User: My target is a Knr4/Smi1-like domain-containing protein from Gammaproteobacteria: MSNLIKDLEHLLEKLPIDYKNALLSGSVFEADFKDDEEHWYSPFILWSKEEVESYQPDYGSELSSYLAIGSNGGGETYLLNLIDESVSVCDLIAGKDSLEYVAQNYSELLALLNN

My starting design is an antibody Fv: VH: QVQLPESGPRLVKPSETLSLTCSVSGESVSSSKIWWTWIRQHPGKGLEWIGNINNRENTKYSPSLKTRLTISIDTSKNQFYLRLNSATAADTAVYYCARVAYLRAVGPLQGYGTDVWGQGTTVTVSS VL: DIVMTQSPLSLPVTPGEPASISCRSSQSKKKKKRHIKVDWYLQKPGQSPQLLIYLVSFRFSGVPDRFSGSGSGTYFTLKISRVEAEDVGVYYCMQSLFGPPTFGQGTKVEIK

The two are predicted to dock like this:
């Protein structure tokens, strides 16, 4: 997930099709999760293509298969696993041990959101 | 140069409705990734979040106030509003409107912060 | 609701000296390794609050670098490396990631 990931044009063929279609259509939004009573502000913010290109972390080798696609507005980042298409959330300040599964793919992630 | 002046009555009788307006200038209330927010400060005391509304009209209300509280937005006037029913003396405070914005720190690290505050308006609830 | 507890509540300072304010959150019962994040605000006499620090340690635009934030878990600190007269006022920590946003009680900083 180094500087190469910041150029999404090289990655387009590797993206899961459901996320690729959202990215290319310019999908940008913020949403709550269904049944979420804990967050005061919307805990899912989907990044634009430009933001995805601009906001990628320096992952090192442990998270090299991940692409950051959004945030929760509280210092946590949603990561798409480019190998298995799953979406997780990670507190990048606390590090990779905070990685937590959210959904099996982008489409299933959308099914968890109110909008 | 975003400015958030508050306006409304300075004196409210007990059991009446406290109503305030925030007039937003320098930015549209329809902006994404913004929560338009009401905060109050009781005399000689600290700050208390009341609630907020975003451009999609999603609202979040303080649990202690939610049964009496309505926050609304009018995009044509570029304003948002506070309505607190059944006022009591405990509602006496300085009321602020505020902008909570999505702030970038470093790379993917992003968080909301209350980056613009109105000047505040004092509301007294008294017979 | 997460309770934020500041210490001290009153902090007389001498200009040019360092100052430190702490903020402690009540513990969440959540198992997850995710942590609360705190912001810091300053309310100068007769003014509205202003944002100083967000996400624990990041200075908001225009905030002098003599202000720094740190901490993790349930314990957070705002430091002023060299206090200036313009730094007087009431400092509030705040969290908003989990549950309603909650402020600490405030720390009044004033010149001795």
């Amino acid at each position: 997930m180094s500087n190469l990931i910041k150029d999404l044009e090289h990655l387009l063929e590797k993206l899961p099709i459901d996320y690729k279609n959202a990215l290319l259509s310019g999908s940008v939004f913020e949403a709550d999760f269904k049944d979420d009573e804990e967050h005061w502000y919307s805990p899912f913010i989907l990044w634009s293509k430009e933001e995805v290109e601009s906001y990628q972390p320096d992952y090192g080798s442990e998270l090299s298969s991940y692409l950051a696609i959004g945030s929760n507005g509280g210092g946590e980042t949603y990561l798409l696993n480019l190998i298995d298409e799953s979406v997780s959330v990670c507190d990048l300040i606390a590090g990779k041990d905070s990685l937590e599964y959210v959904a099996q793919n982008y489409s299933e992630l959308l099914a968890l959101l109110n909008n | 140069q975003v400015q958030l002046p508050e306006s409304g009555p300075r004196l409210v009788k007990p059991s009446e409705t406290l109503s305030l307006t925030c007039s937003v200038s320098g930015e549209s209330v329809s902006s994404s990734k913004i929560w338009w927010t009401w905060i109050r400060q009781h005399p000689g005391k600290g700050l208390e979040w009341i609630g907020n509304i975003n451009n999609r009209e999603n609202t979040k209300y303080s649990p202690s106030l939610k049964t009496r509280l309505t926050i609304s937005i009018d995009t044509s006037k570029n304003q948002f509003y506070l309505r607190l029913n059944s006022a009591t003396a405990a509602d006496t405070a300085v009321y602020y409107c505020a902008r909570v914005a999505y702030l970038r720190a470093v790379g993917p690290l992003q968080g909301y912060g209350t980056d613009v505050w109105g000047q505040g308006t004092t509301v007294t609830v008294s017979s | 609701d997460i309770v934020m507890t500041q210490s001290p509540l009153s902090l007389p300072v001498t200009p040019g000296e360092p100052a430190s304010i702490s903020c402690r959150s009540s513990q969440s019962k959540k198992k997850k390794k995710r942590h609360i994040k705190v912001d810091w605000y300053l309310q100068k006499p007769g003014q509205s609050p202003q944002l100083l620090i967000y996400l624990v340690s990041f200075r908001f635009s225009g905030v002098p670098d003599r202000f720094s934030g740190s901490g993790s878990g349930t314990y957070f600190t705002l430091k002023i490396s060299r206090v200036e007269a313009e730094d007087v006022g009431v400092y509030y920590c705040m969290q908003s990631l989990f549950g309603p946003p909650t402020f600490g009680q405030g720390t009044k900083v004033e010149i001795k």

How does it sit on the target?

Reply: The heavy CDR3 loop lies across the target's Tyr41, Ile45, Trp47 and Tyr55 and makes backbone hydrogen bonds to its Gly73 and Gly75. Light CDR3 covers target Trp40, and basic residues on both chains pair with target acids. Numbering is sequential along each chain. All structures and binding changes here are computed, not measured.

User: Would you estimate that heavy glycine 107 to alanine strengthens, weakens or preserves binding?

Reply: Preserves it, by this estimate. The added CDR3 methyl rests on target Tyr55, which glycine only grazes, but heavy Tyr112 loses its hydrogen bond to target Glu30. The starting design stays.

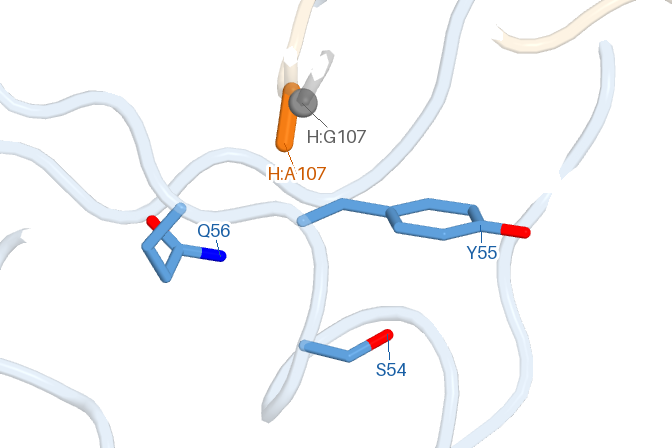
Heavy glycine 107 to alanine near target Tyr55, with the old side chain gray, the new orange and target residues blue. Each close-up shows one of several predicted models, with close polar atoms joined by dashes; the text counts only contacts that most of the models share.

User: How does binding shift, if at all, with heavy glutamine 110 to methionine, heavy tyrosine 112 to asparagine and light leucine 55 to tyrosine?

Reply: Predicted binding shifts far downward. The pose moves, and both heavy CDR3 positions let go, losing their packing on target aromatics and their backbone bonds to target Gly73 and Gly75. Light Tyr55 reaches target Asp91 and Ile93, apparently too little compensation. None is kept.

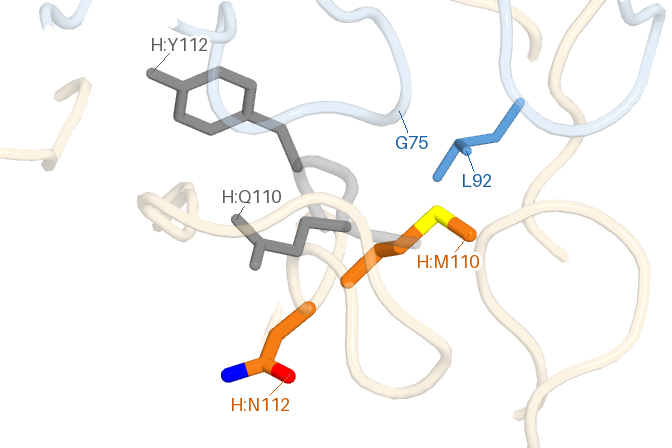
Heavy glutamine 110 to methionine and tyrosine 112 to asparagine near target Gly75 and Leu92, with the old binder overlaid on the new pose.

User: Does light leucine 55 to tryptophan improve complementarity?

Reply: No, modelled binding worsens. This CDR2 ring presses on target Gly74 and Gly75, which leucine just brushes, while heavy Arg56 loses its salt bridge to target Glu30. Extra bulk here may disturb the fit elsewhere.

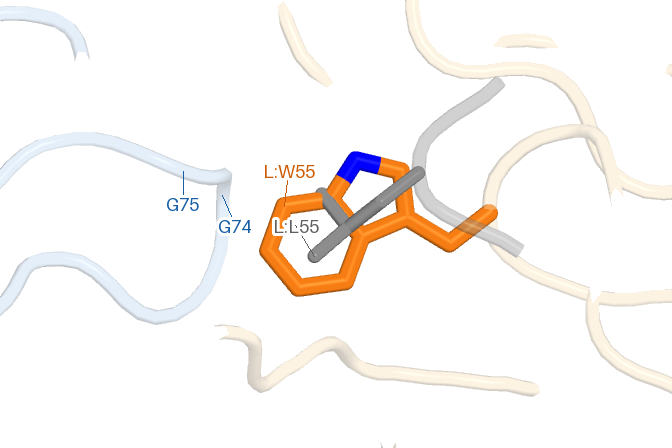
Light leucine 55 to tryptophan beside target Gly74 and Gly75.

User: Classify heavy tryptophan 35 to tyrosine, heavy tyrosine 102 to glycine and light proline 101 to arginine: enhancing, neutral or detrimental?

Reply: Detrimental to predicted affinity. Heavy Tyr35 adds a hydrogen bond to target Glu30, but heavy Gly102 gives up contacts with target Ile45, Trp47, Ser71 and Gly73. Light position 101 leaves target Trp40 for Tyr41. This round cannot separate their effects.

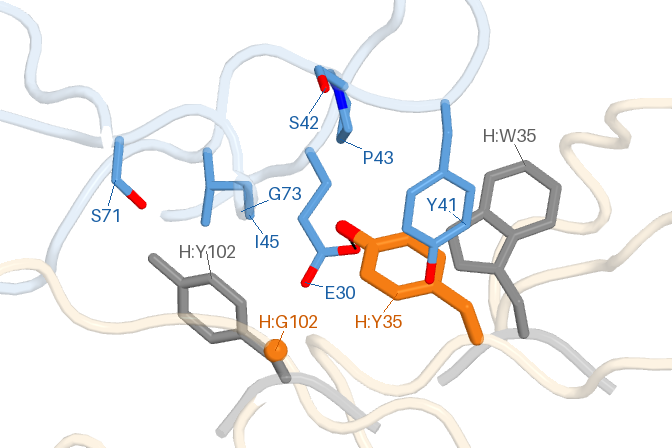
Heavy tryptophan 35 to tyrosine and tyrosine 102 to glycine, with target Glu30, Tyr41 and Ile45.

User: What is your estimate for heavy tyrosine 102 to serine with light arginine 34 to lysine?

Reply: Predicted binding is preserved. Lysine keeps the light CDR1 salt bridges to target Glu76 and Glu100. Serine loses the tyrosine's contacts, perhaps offset by a new bridge from heavy Arg104 to target Glu51. Neither mutation is kept.

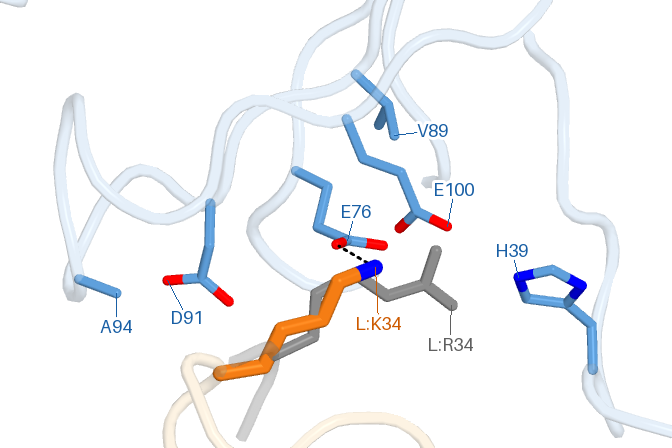
Light arginine 34 to lysine near target Glu76 and Glu100.

User: Does binding shift with heavy lysine 33 to arginine?

Reply: It shifts upward in the prediction. This CDR1 position keeps its backbone bond to target Glu30 and salt bridge to Glu51, and now also packs against the target's Glu30 and Ile45. Arginine's broad, flat tip probably adds contact while conserving charge, although heavy Arg56 and Tyr112 lose bonds to target Glu30. This becomes the best design so far.

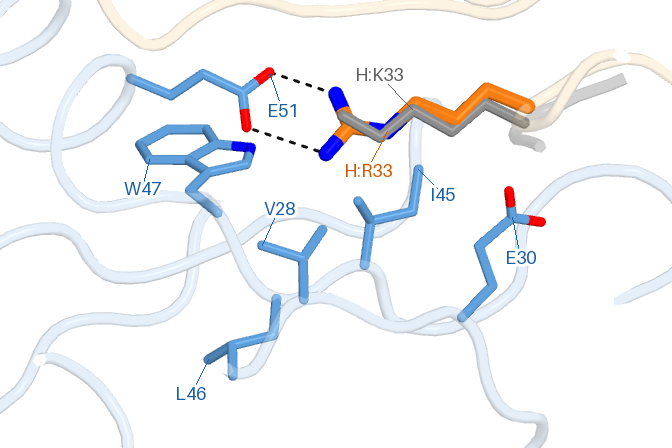
Heavy lysine 33 to arginine among target Glu30, Ile45 and Glu51.

User: Do heavy tyrosine 102 to isoleucine and heavy tyrosine 112 to histidine improve the fit?

Reply: No, computed binding is about unchanged. Isoleucine cannot make the tyrosine's hydrogen bonds and only skims target Ile45. Histidine covers less surface but still holds target Tyr41 and adds a hydrogen bond to target Gly73, possibly compensating. Neither carries forward.

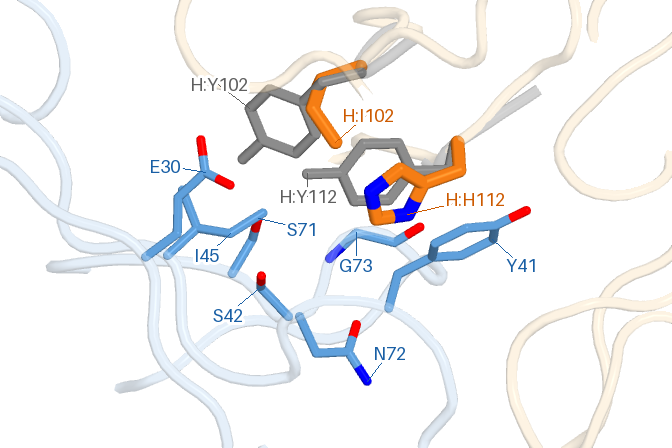
Heavy tyrosine 102 to isoleucine and tyrosine 112 to histidine, with target Tyr41, Ile45 and Gly73.

User: How would you classify heavy glutamine 110 to phenylalanine with heavy glycine 111 to alanine?

Reply: Enhancing, as modelled. Glutamine lies against target Tyr55, whereas phenylalanine engages both that ring and target Trp47, keeping the backbone bond to target Gly75. Alanine makes only glancing contact. Aromatic packing is a plausible cause, though neither mutation is tested alone. Both join the best design so far.

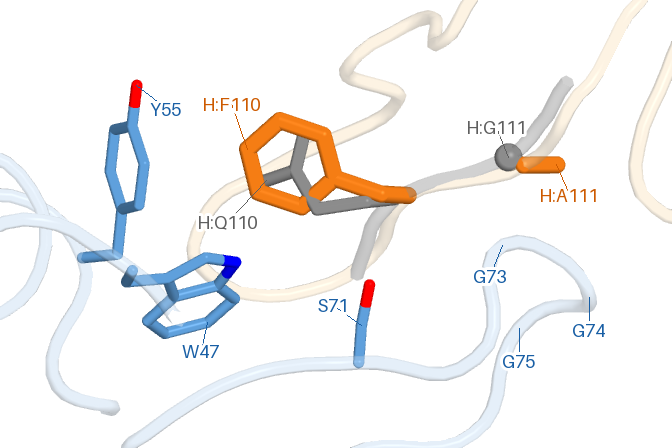
Heavy glutamine 110 to phenylalanine and glycine 111 to alanine, with target Trp47, Tyr55 and Gly75.

User: Would heavy phenylalanine 110 to tyrosine with light lysine 37 to leucine strengthen, weaken or preserve binding?

Reply: Weaken it greatly, by this estimate. In an altered pose, tyrosine leaves the target's Trp47 and Tyr55 for its Ile45, Glu51 and Gly73. Leucine removes the light CDR1 salt bridge to target Asp91. The added hydroxyl, the lost charge or both could be responsible.

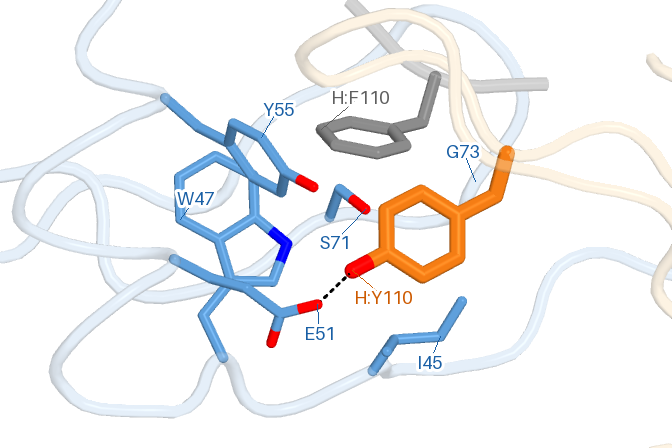
Heavy phenylalanine 110 to tyrosine, with target Ile45, Trp47, Glu51 and Tyr55.

User: Which way, if any, does binding move with heavy phenylalanine 110 to glutamate?

Reply: Downward, in the prediction. Glutamate keeps the backbone bond and hydrogen-bonds to target Tyr55, but loses target Trp47. That suggests this aromatic patch prefers a nonpolar ring to a charge. Phenylalanine stays.

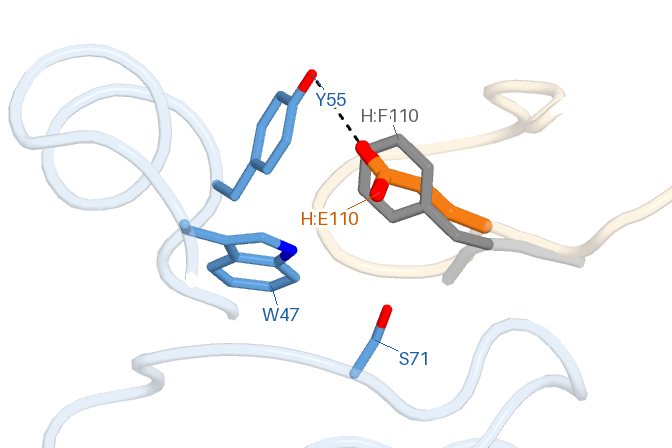
Heavy phenylalanine 110 to glutamate beside target Trp47 and Tyr55.

User: Does light phenylalanine 98 to tryptophan improve complementarity?

Reply: No, expected binding stays level. This CDR3 position trades a faint touch on target Glu38 for packing against target His39, which apparently adds little. It is not kept.

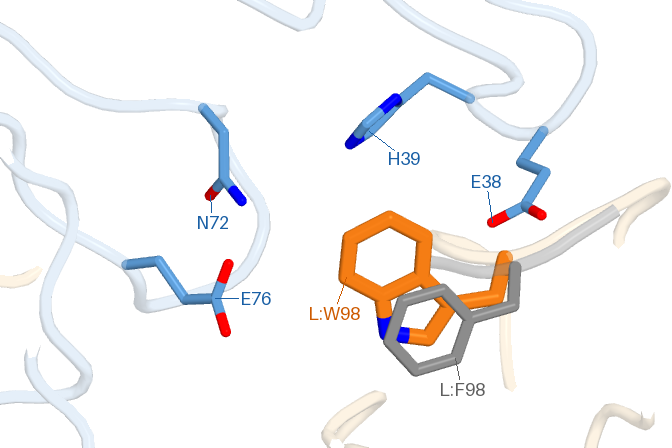
Light phenylalanine 98 to tryptophan near target Glu38 and His39.

User: Are heavy valine 100 to leucine, heavy leucine 109 to isoleucine and light leucine 97 to valine together enhancing, neutral or detrimental?

Reply: Enhancing, by prediction. The longer heavy Leu100 reaches target Trp40 as well as Tyr41. Heavy Ile109 keeps target Ile93 and adds its neighbours Gly75 and Leu92, while light position 97 remains marginal. Closer hydrophobic fit probably helps, but the credit belongs to the set, which enters the best design so far.

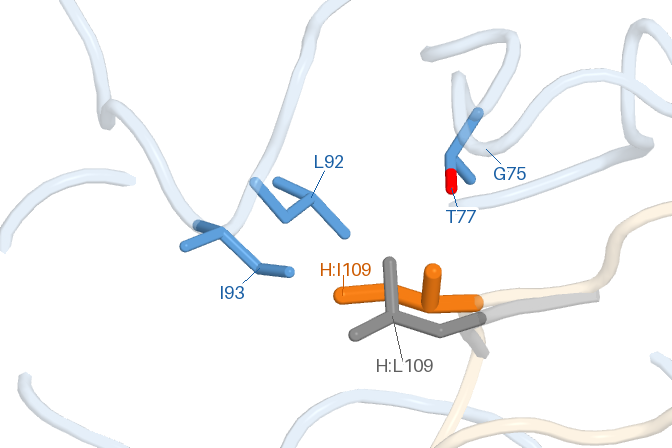
Heavy leucine 109 to isoleucine beside target Gly75, Leu92 and Ile93.

User: What is your estimate for light serine 96 to aspartate?

Reply: It preserves predicted binding. Both side chains sit against target Trp40, and aspartate adds a hydrogen bond to it. The cost of stripping water from a charge may cancel that gain. Serine stays.

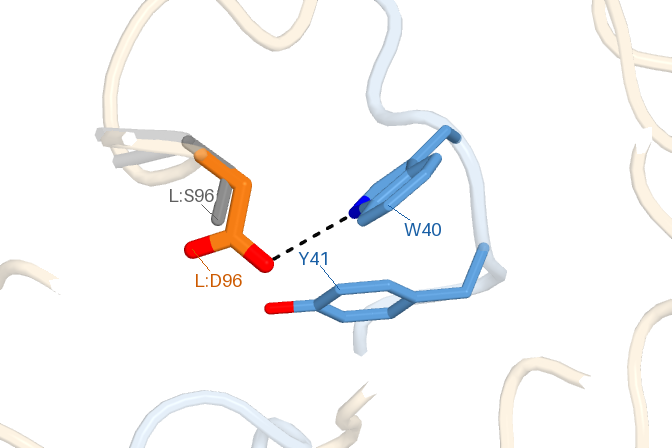
Light serine 96 to aspartate beside target Trp40 and Tyr41.

User: How does binding shift with heavy isoleucine 109 to tryptophan and light phenylalanine 98 to lysine?

Reply: Sharply downward, as computed. Tryptophan retains target Leu92 and Ile93 but loses Gly75, and lysine finds no lasting partner. The binder repositions, and heavy Trp35 comes off target Tyr41 and Ser42. The new ring may be too bulky, though lysine could contribute.

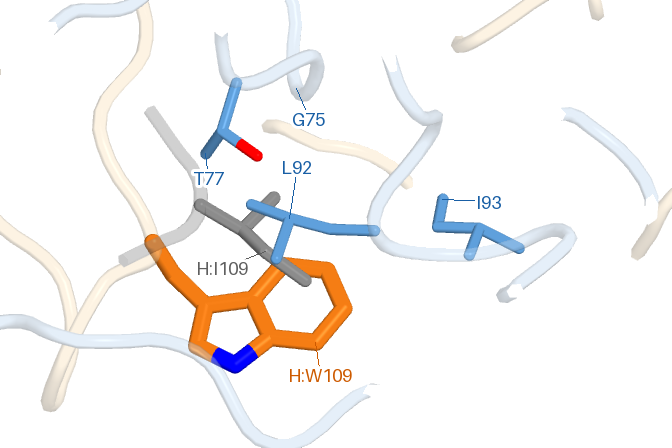
Heavy isoleucine 109 to tryptophan near target Gly75, Leu92 and Ile93.

User: Do heavy proline 108 to threonine and light serine 96 to aspartate improve the fit?

Reply: No, modelled binding is about the same. Threonine keeps the target's Trp47, Tyr55 and Thr77, exchanging its Pro57 and Leu92 for Ala68. Aspartate again bonds to target Trp40. Neither is kept.

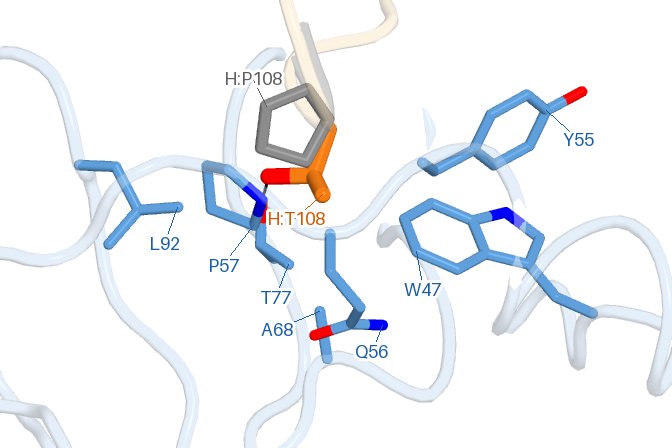
Heavy proline 108 to threonine among target Trp47, Tyr55, Ala68 and Thr77.

User: Which design is best overall?

Reply: The one carrying heavy Arg33, Leu100, Ile109, Phe110 and Ala111 with light Val97. It is predicted to bind far better than the start, with a confidently modelled interface.

Its sequence is: VH: QVQLPESGPRLVKPSETLSLTCSVSGESVSSSRIWWTWIRQHPGKGLEWIGNINNRENTKYSPSLKTRLTISIDTSKNQFYLRLNSATAADTAVYYCARLAYLRAVGPIFAYGTDVWGQGTTVTVSS VL: DIVMTQSPLSLPVTPGEPASISCRSSQSKKKKKRHIKVDWYLQKPGQSPQLLIYLVSFRFSGVPDRFSGSGSGTYFTLKISRVEAEDVGVYYCMQSVFGPPTFGQGTKVEIK

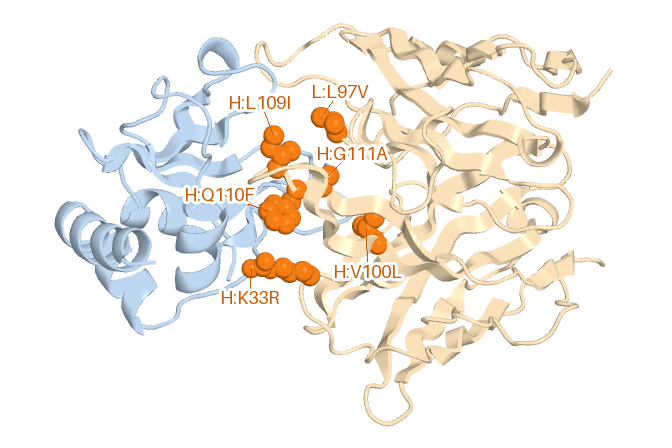
The final complex, with the target pale blue, the binder pale orange and changed side chains as orange spheres.

User: What does this target want from a binder?

Reply: The predictions favor a closely fitting hydrophobic heavy CDR3: leucine at 100 against target Trp40 and Tyr41, isoleucine at 109 against target Leu92 and Ile93, and phenylalanine at 110 against target Trp47 and Tyr55, though each arrives with other mutations. Heavy 110 and 112 supply backbone bonds to target Gly75 and Gly73. Arginine at heavy 33, combining charge with packing, is the clearest individual gain. Heavy 102 and 108 and light 96 appear more tolerant.

The predictions argue against glutamate at heavy 110 and tryptophan at light 55. Less certainly, since these come from combined mutations, they disfavor great bulk at heavy 109, methionine or tyrosine at heavy 110, losing the ring at heavy 112, and breaking the salt bridge from light Lys37 to target Asp91.